Target, an SRPBCC family protein from Actinomycetes: MQTTLQKTGPAPADLVWERYMNPLLWTSWSPQIRGVDASDDRLRDGTTGTVHGPLAVEVTFEVLVVDEPARTWLWRAWVGPESLGLTLEHGVQDAVRGSGQRGTRTWLTVSGLAPLVLGYSPVAYLALGRLVS

Starting antibody Fv, each chain numbered sequentially: VH: DVQLQESGPSLVKPSQTLSLTCSVTGDSVSSFSVSWIRKFPGNRLEYMGYVLINGKTYYNPSLKSRISITRDTSKNQYYLDLNSVTTEDTATYYCANSSLSYWGQGTLVTVSA VL: DIVLTQSPATLSVTPGNSVSLSCRASQSVIIILHWYQQKSHESPRLLIKAAKMLVSGIPSRFSGSGSGTDFTLSINSVETEDFGMYFCQQGLTQNKTFGGGTKLEIK

A model of the two together, with the target as the first chain:
Amino acid sequence: MQTTLQKTGPAPADLVWERYMNPLLWTSWSPQIRGVDASDDRLRDGTTGTVHGPLAVEVTFEVLVVDEPARTWLWRAWVGPESLGLTLEHGVQDAVRGSGQRGTRTWLTVSGLAPLVLGYSPVAYLALGRLVS
Amino acid sequence: DVQLQESGPSLVKPSQTLSLTCSVTGDSVSSFSVSWIRKFPGNRLEYMGYVLINGKTYYNPSLKSRISITRDTSKNQYYLDLNSVTTEDTATYYCANSSLSYWGQGTLVTVSA
Amino acid sequence: DIVLTQSPATLSVTPGNSVSLSCRASQSVIIILHWYQQKSHESPRLLIKAAKMLVSGIPSRFSGSGSGTDFTLSINSVETEDFGMYFCQQGLTQNKTFGGGTKLEIK
């Protein structure tokens, strides 16, 4: 199953991109994340790590590609076996908001088993709103 | 710069365990994920598996329970063990980073009586 | 497992001519398809990542295209140093897989 979510907000695109690329910033826009251990300070192809969530839940991840000029990146995240994980692709674009002011559009395409995609999507949608704020 | 180098025996007898070491050196190598790949005679490449920075592993199902990938983070060394080898395990063995963008030089291991 | 089928198996070319190498996946790999060159007695060298992204230091005569299941590596005006083996590799799944290779040789 695959679904695409998007949000537009007032944050500059450079800031939104940094919020994606720096794991130390993930706690600032995703309140479920209590901490992140990553192999790199800035995400790149092959960055791996662990996201620490509530109740000592640990999510393993691997960054598959980062395209800095295009401001897109693709990664996998899983708890337990990777076969039960999600594949996630993100992008950041400059946008003109409904008011005519400059802002940023971000998008997320989530792929995986239908129950995982459907269960994650509402949480991801809220996090994307905070990301662009 | 990150450098990877494989080491271990070049000749192993059938039914023995093939054991190789990948040494990772260079700047900023405090946390590293390693993959093992082998190239058979005839130029066929096979991904063998990985170990991540959190210690989780993945093994190619074709190698089933014969393979073990482990690490010693204090030495920046990563180990491949392949049990019960046959002549069909003769190959050049490579270690690489998780994105397969940095590869070691490769080491030829021949399995022969 | 995702099977990658490369064609042709061997490609003979006169230097200066252009060539295209094909890689077809048994199921979609989105864009997570990489191209490697391997010359005799060398380790594989990453040329193109994620279908079309040219790796730093690789000559611009190399380019990649495709998405989903059909991918192409193109070499514009082949040079003598380009002869060797070319492999595609999918990195989407845990069990990463390689194509069988295309040998590029002098005509």

All structures and outcomes here are computed predictions about the binding interface, not measurements.

## Candidate 1

VH Ser33 hydrogen-bonds to target Thr48, and VL Gly91 grazes target Leu64. What happens with VH Ser33→Leu and VL Gly91→Phe?

Result: Predicted affinity falls sharply, and the starting design remains the incumbent. The antibody cannot be placed reliably, so crowding by the larger side chains is only a guess.

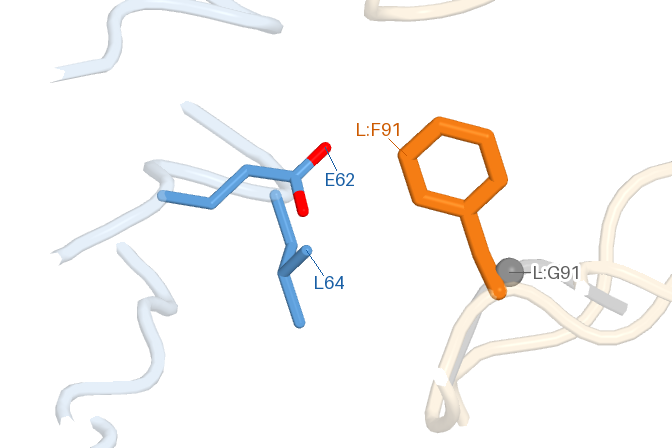
VL Gly91→Phe, old side chain gray and new orange, with target Glu62 and Leu64 in blue. Each close-up shows one of several predicted models, with close polar atoms joined by dashes; the discussion ignores those that don't recur across predictions.

## Candidate 2

VL Lys49, a framework residue, forms a salt bridge with target Asp45, while VL Leu92 skims target Leu64, Arg76 and Thr87. How do VL Lys49→Asn and Leu92→Gln fare?

Result: They come out far behind in the prediction, with no dependable pose. Neutral asparagine cannot keep the salt bridge, a plausible cause, though either mutation could be responsible.

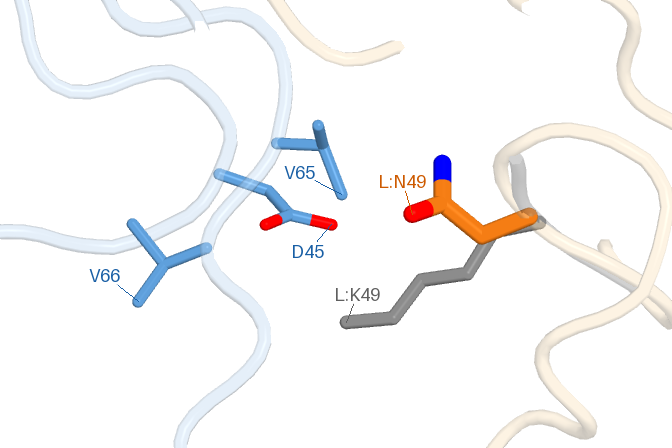
VL Lys49→Asn, overlaid on the incumbent's pose, with target Asp45, Val65 and Val66.

## Candidate 3

VL Ile31 scarcely reaches target Glu89. What if VL Ile31→Tyr accompanies VH Ser33→Gly, at the serine bonded to target Thr48?

Result: Predicted affinity rises greatly, making this the incumbent. VL Tyr31 lies against target Val65, Leu74 and Glu89 and hydrogen-bonds to the glutamate, while VH Gly33 makes no stable contact. A ring with a polar tip probably suits this hydrophobic patch edged by an acid, although the two mutations are not separated.

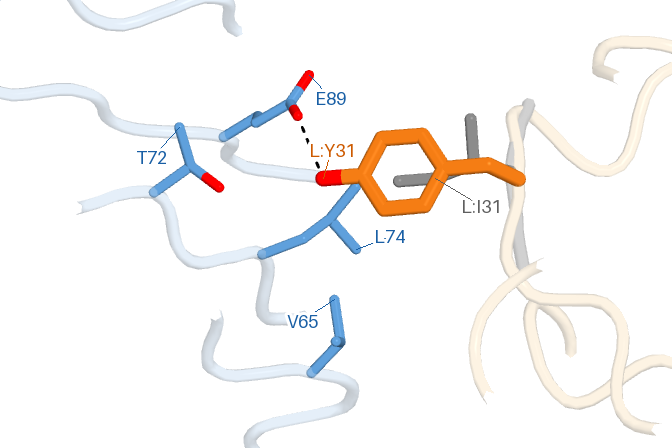
VL Ile31→Tyr with target Val65, Leu74 and Glu89.

## Candidate 4

VH Lys56 hydrogen-bonds to target Thr60, and VL Ile30 rests on target Leu74. Where do VH Lys56→His and VL Ile30→Tyr lead?

Result: The pair is predicted to be very harmful. VH His56 only brushes target Thr50, VL Tyr30 meets target Thr87 instead, and VH Ser31 leaves target Ser39. The new contacts apparently cannot replace the old.

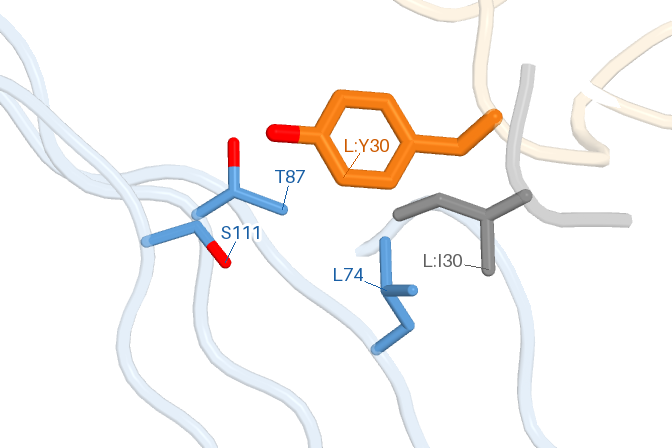
VL Ile30→Tyr with target Leu74, Thr87 and Ser111.

## Candidate 5

In CDR-H2, VH Leu52 sits against target Thr48, and VH Ile53 grazes target Ser39 and Thr48. What do VH Leu52→Ile and Ile53→His do?

Result: This candidate comes out ahead in the prediction and becomes the incumbent. VH Ile52 keeps target Thr48, VH His53 settles against target Ala38 and Ser39, and VL Gln94 gains a backbone hydrogen bond to target Glu82. Histidine may fit this fairly polar surface better, but both mutations could contribute.

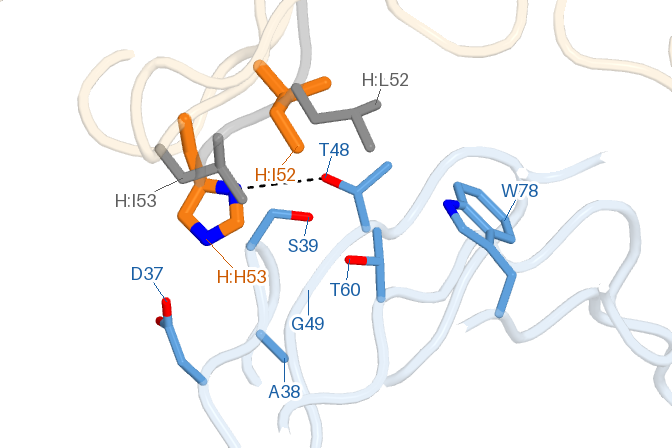
VH Leu52→Ile and Ile53→His with target Ala38, Ser39 and Thr48.

## Candidate 6

VH Ser98, in CDR-H3, lies against target Gly46. Does the extra methyl group of VH Ser98→Thr matter?

Result: Predicted affinity drops steeply. VH Thr98 hydrogen-bonds to that glycine's backbone, but the antibody shifts, losing hydrogen bonds to target Ser39 and Glu82. There may be little room for a branched side chain.

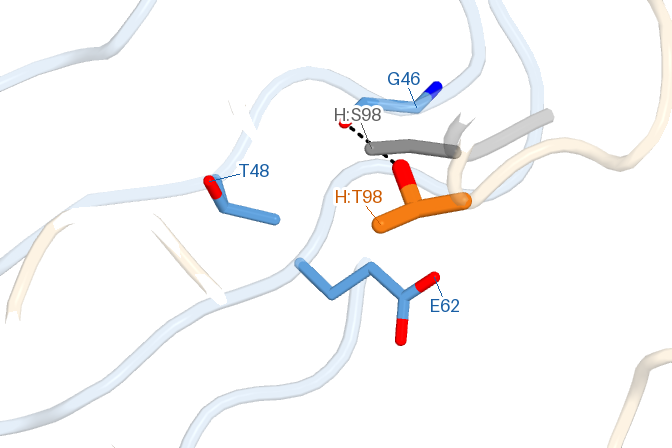
VH Ser98→Thr with target Gly46, Thr48 and Glu62.

## Candidate 7

VL Met53 contacts target Asp67, and VL Gly91 just reaches target Leu64. What follows from VL Met53→His and Gly91→Val?

Result: The prediction puts them far behind. VL His53 meets target Val65, which VL Tyr31 and Ile32 both lose, and VL Val91 skims target Arg76 and Glu82. Disturbed CDR-L1 packing is a likely cost.

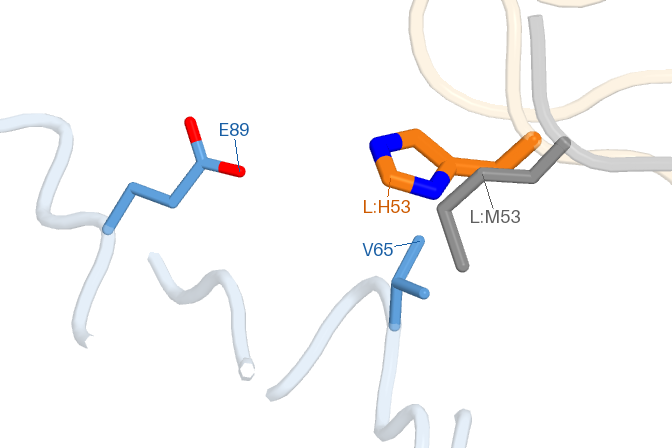
VL Met53→His, the incumbent overlaid on the new pose, with target Val65 and Glu89.

## Candidate 8

VL Tyr31 engages target Val65, Leu74 and Glu89, whereas VL Thr93 hardly meets target Glu82. What about VL Tyr31→Asp with Thr93→Ala?

Result: A large fall in predicted affinity comes with a different pose. VL Asp31 forms a salt bridge with target Arg76, and VL Ala93 has no lasting contact. Aspartate probably covers the hydrophobic patch poorly and may be repelled by target Glu89.

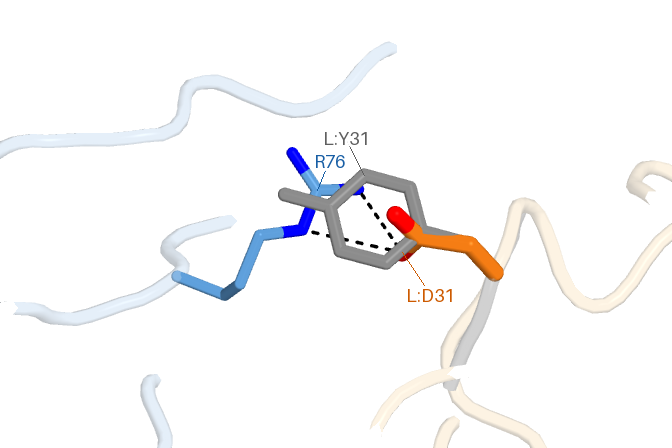
VL Tyr31→Asp, the incumbent overlaid on the new pose, with target Arg76.

## Candidate 9

VH Asn54 lightly touches target Asp37 and Thr50, and VL Lys49 pairs with target Asp45. How does the interface take VH Asn54→Asp and VL Lys49→Met?

Result: They are predicted to be very harmful, and no trustworthy pose emerges. Both make the antibody more negative near target acids, which may explain the loss.

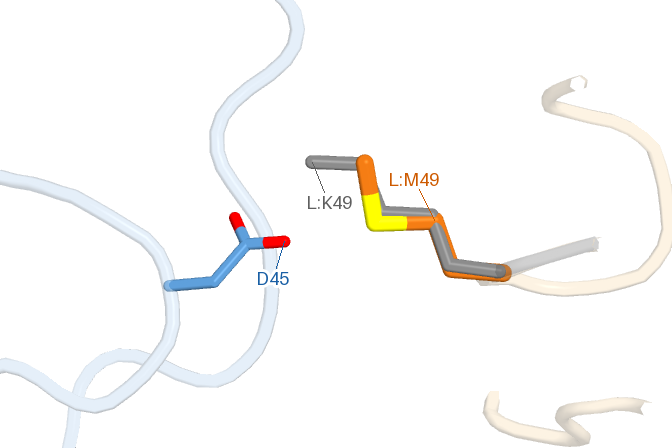
VL Lys49→Met, overlaid on the incumbent's pose, with target Asp45.

## Candidate 10

Suppose VH Asn54→Tyr, at the fringe of target Asp37 and Thr50, joins VH Ser98→Thr, against target Gly46. Which way does the prediction go?

Result: Predicted affinity falls heavily. VH Tyr54 rests on target Asp37 and Ala38, but VH Thr98 only skims target Asp45 and Gly46, and VL Tyr31 loses target Val65. The threonine is costly alone, so the new tyrosine's own effect is unclear.

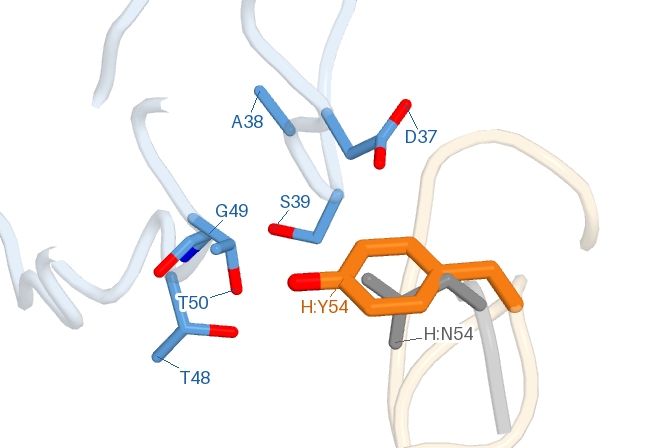
VH Asn54→Tyr, the incumbent overlaid on the new pose, with target Asp37, Ala38 and Thr50.

## Candidate 11

VL Tyr31 covers target Val65 and Leu74 and hydrogen-bonds to target Glu89. What does the larger ring of VL Tyr31→Trp bring?

Result: Tryptophan lands far behind in the prediction. It keeps both hydrophobic partners but loses the glutamate, and the pose shifts, taking VL Ile32 off target Leu64 and Val65. Bulk and the missing hydroxyl probably both count.

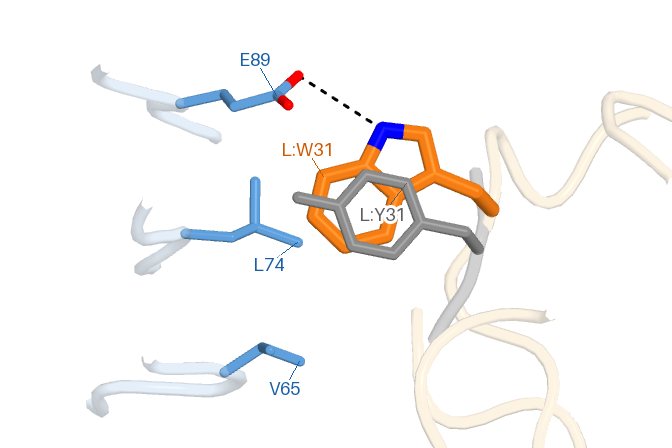
VL Tyr31→Trp with target Val65, Leu74 and Glu89.

## Candidate 12

VH His53 lies against target Ala38 and Ser39. How does VH His53→Thr compare?

Result: Predicted affinity falls. Threonine keeps target Ser39 but not Ala38, suggesting that it lacks the ring's reach.

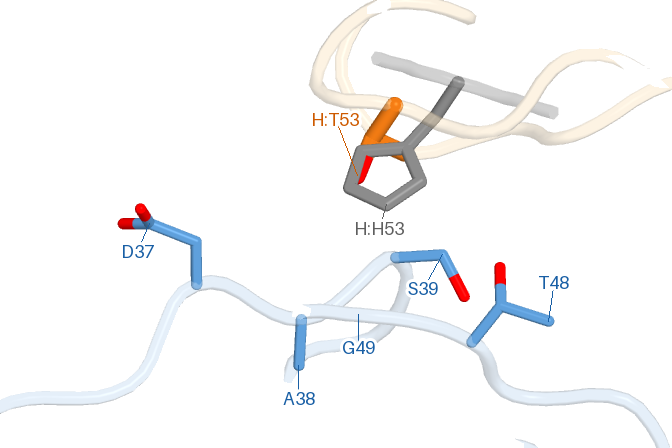
VH His53→Thr with target Ala38, Ser39 and Thr48.

## Candidate 13

VL Gln94, in CDR-L3, contacts target Trp78 and Glu82, with a backbone hydrogen bond to the latter. What comes of VL Gln94→Thr?

Result: The mutation is predicted to be helpful and joins the incumbent. VL Thr94 keeps both partners and hydrogen-bonds to target Glu82. VH Tyr50 gains a hydrogen bond to target Glu62 and VH His53 a backbone one to target Thr48, though VH Ser98 loses its packing against target Gly46. The short hydroxyl side chain may suit the acid and let VH settle better.

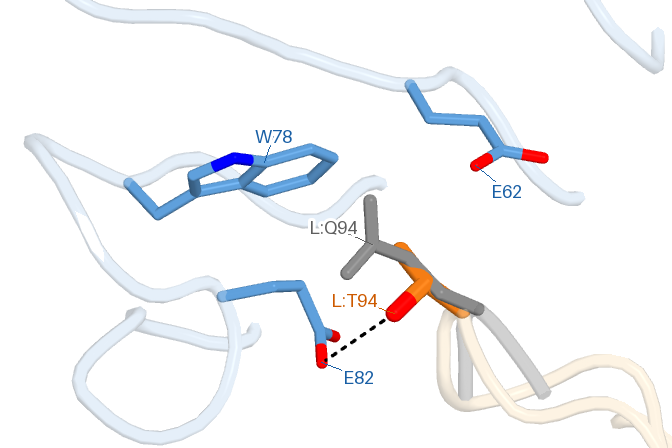
VL Gln94→Thr with target Glu62, Trp78 and Glu82.

## Candidate 14

VH Ser31 touches target Ser39, and VH Tyr58 both rests on and hydrogen-bonds to target Trp78. What is the effect of VH Ser31→Asp and Tyr58→Phe?

Result: The pair comes out behind in the prediction. VH Asp31 finds no steady partner, VH Phe58 keeps only the packing, and VH His53 loses its bonds to target Thr48 and Thr50. The lost hydrogen bonds probably contribute.

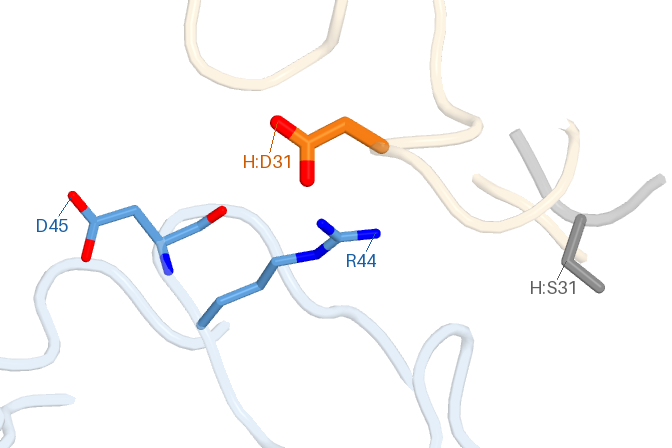
VH Ser31→Asp, the incumbent overlaid on the new pose, with target Arg44 and Asp45.

## Candidate 15

VH Ile52 meets target Thr48, and VH Lys56 hydrogen-bonds to target Thr60. Do VH Ile52→Thr and Lys56→His change the balance?

Result: Predicted affinity declines. VH Thr52 keeps its partner, but VH His56 merely grazes target Thr50, and VH Tyr50 loses target Glu62. Histidine seems too short to replace this lysine, though it is not tested alone.

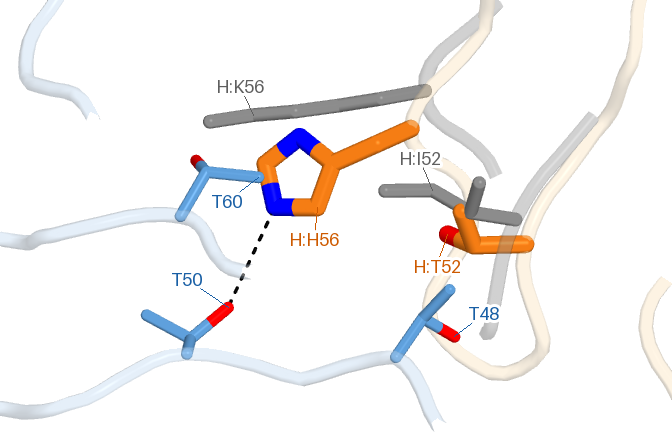
VH Ile52→Thr and Lys56→His with target Thr48, Thr50 and Thr60.

## Candidate 16

What if VH Ile52→Thr, against target Thr48, comes with VL Tyr31→Phe, at the ring contacting target Val65, Leu74 and Glu89?

Result: The combination is predicted to be harmful. VL Phe31 still touches target Leu74 and Glu89 but loses Val65 and the hydrogen bond. VH Thr52 keeps target Thr48, while VH Tyr50 again loses target Glu62. The missing hydroxyl likely matters, but either mutation may carry the cost.

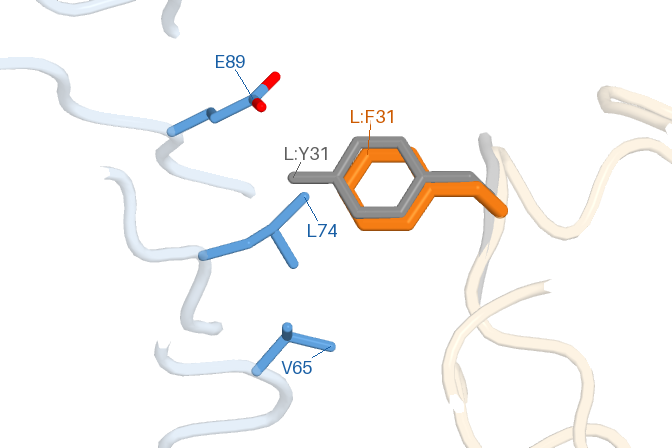
VL Tyr31→Phe with target Val65, Leu74 and Glu89.

## What the target wants

Candidate 13 is the best design, far ahead of the start in the prediction and with a confidently modelled interface. It carries VH Ser33→Gly, Leu52→Ile and Ile53→His, plus VL Ile31→Tyr and Gln94→Thr.

Final sequence: VH: DVQLQESGPSLVKPSQTLSLTCSVTGDSVSSFGVSWIRKFPGNRLEYMGYVIHNGKTYYNPSLKSRISITRDTSKNQYYLDLNSVTTEDTATYYCANSSLSYWGQGTLVTVSA VL: DIVLTQSPATLSVTPGNSVSLSCRASQSVIYILHWYQQKSHESPRLLIKAAKMLVSGIPSRFSGSGSGTDFTLSINSVETEDFGMYFCQQGLTTNKTFGGGTKLEIK

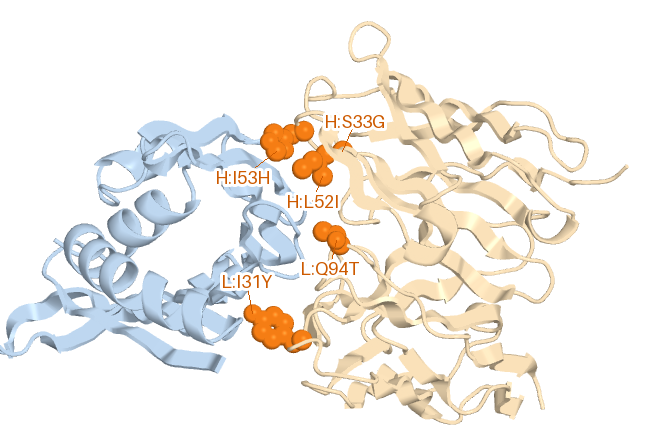
The final complex, target pale blue and antibody pale orange, with side chains changed from the start as orange spheres.

In VL, the predictions favor hydrophobic cover from Ile30, Tyr31 and Ile32 over target Leu64, Val65 and Leu74, with the tyrosine also bonding to target Glu89. They favor positive or hydrogen-bonding partners for other target acids too: VL Lys49 for Asp45, VL Lys96 and VH Tyr50 for Glu62, and VL Thr94 for Glu82.

In VH, they favor small residues at 33 and 98, aliphatic Ile52 on target Thr48, and the polar ring of His53 across target Ser39 and Thr48 to Thr50. Long VH Lys56 and aromatic VH Tyr58 supply hydrogen bonds to target Thr60 and Trp78, respectively.

Single mutations argue against tryptophan at VL 31 and threonine at VH 53 or 98. Paired mutations suggest, less firmly, avoiding bulk at VL 91, the loss of VL Lys49 or VH Lys56, the removal of bonded tyrosine hydroxyls, and new negative charge facing this acidic surface.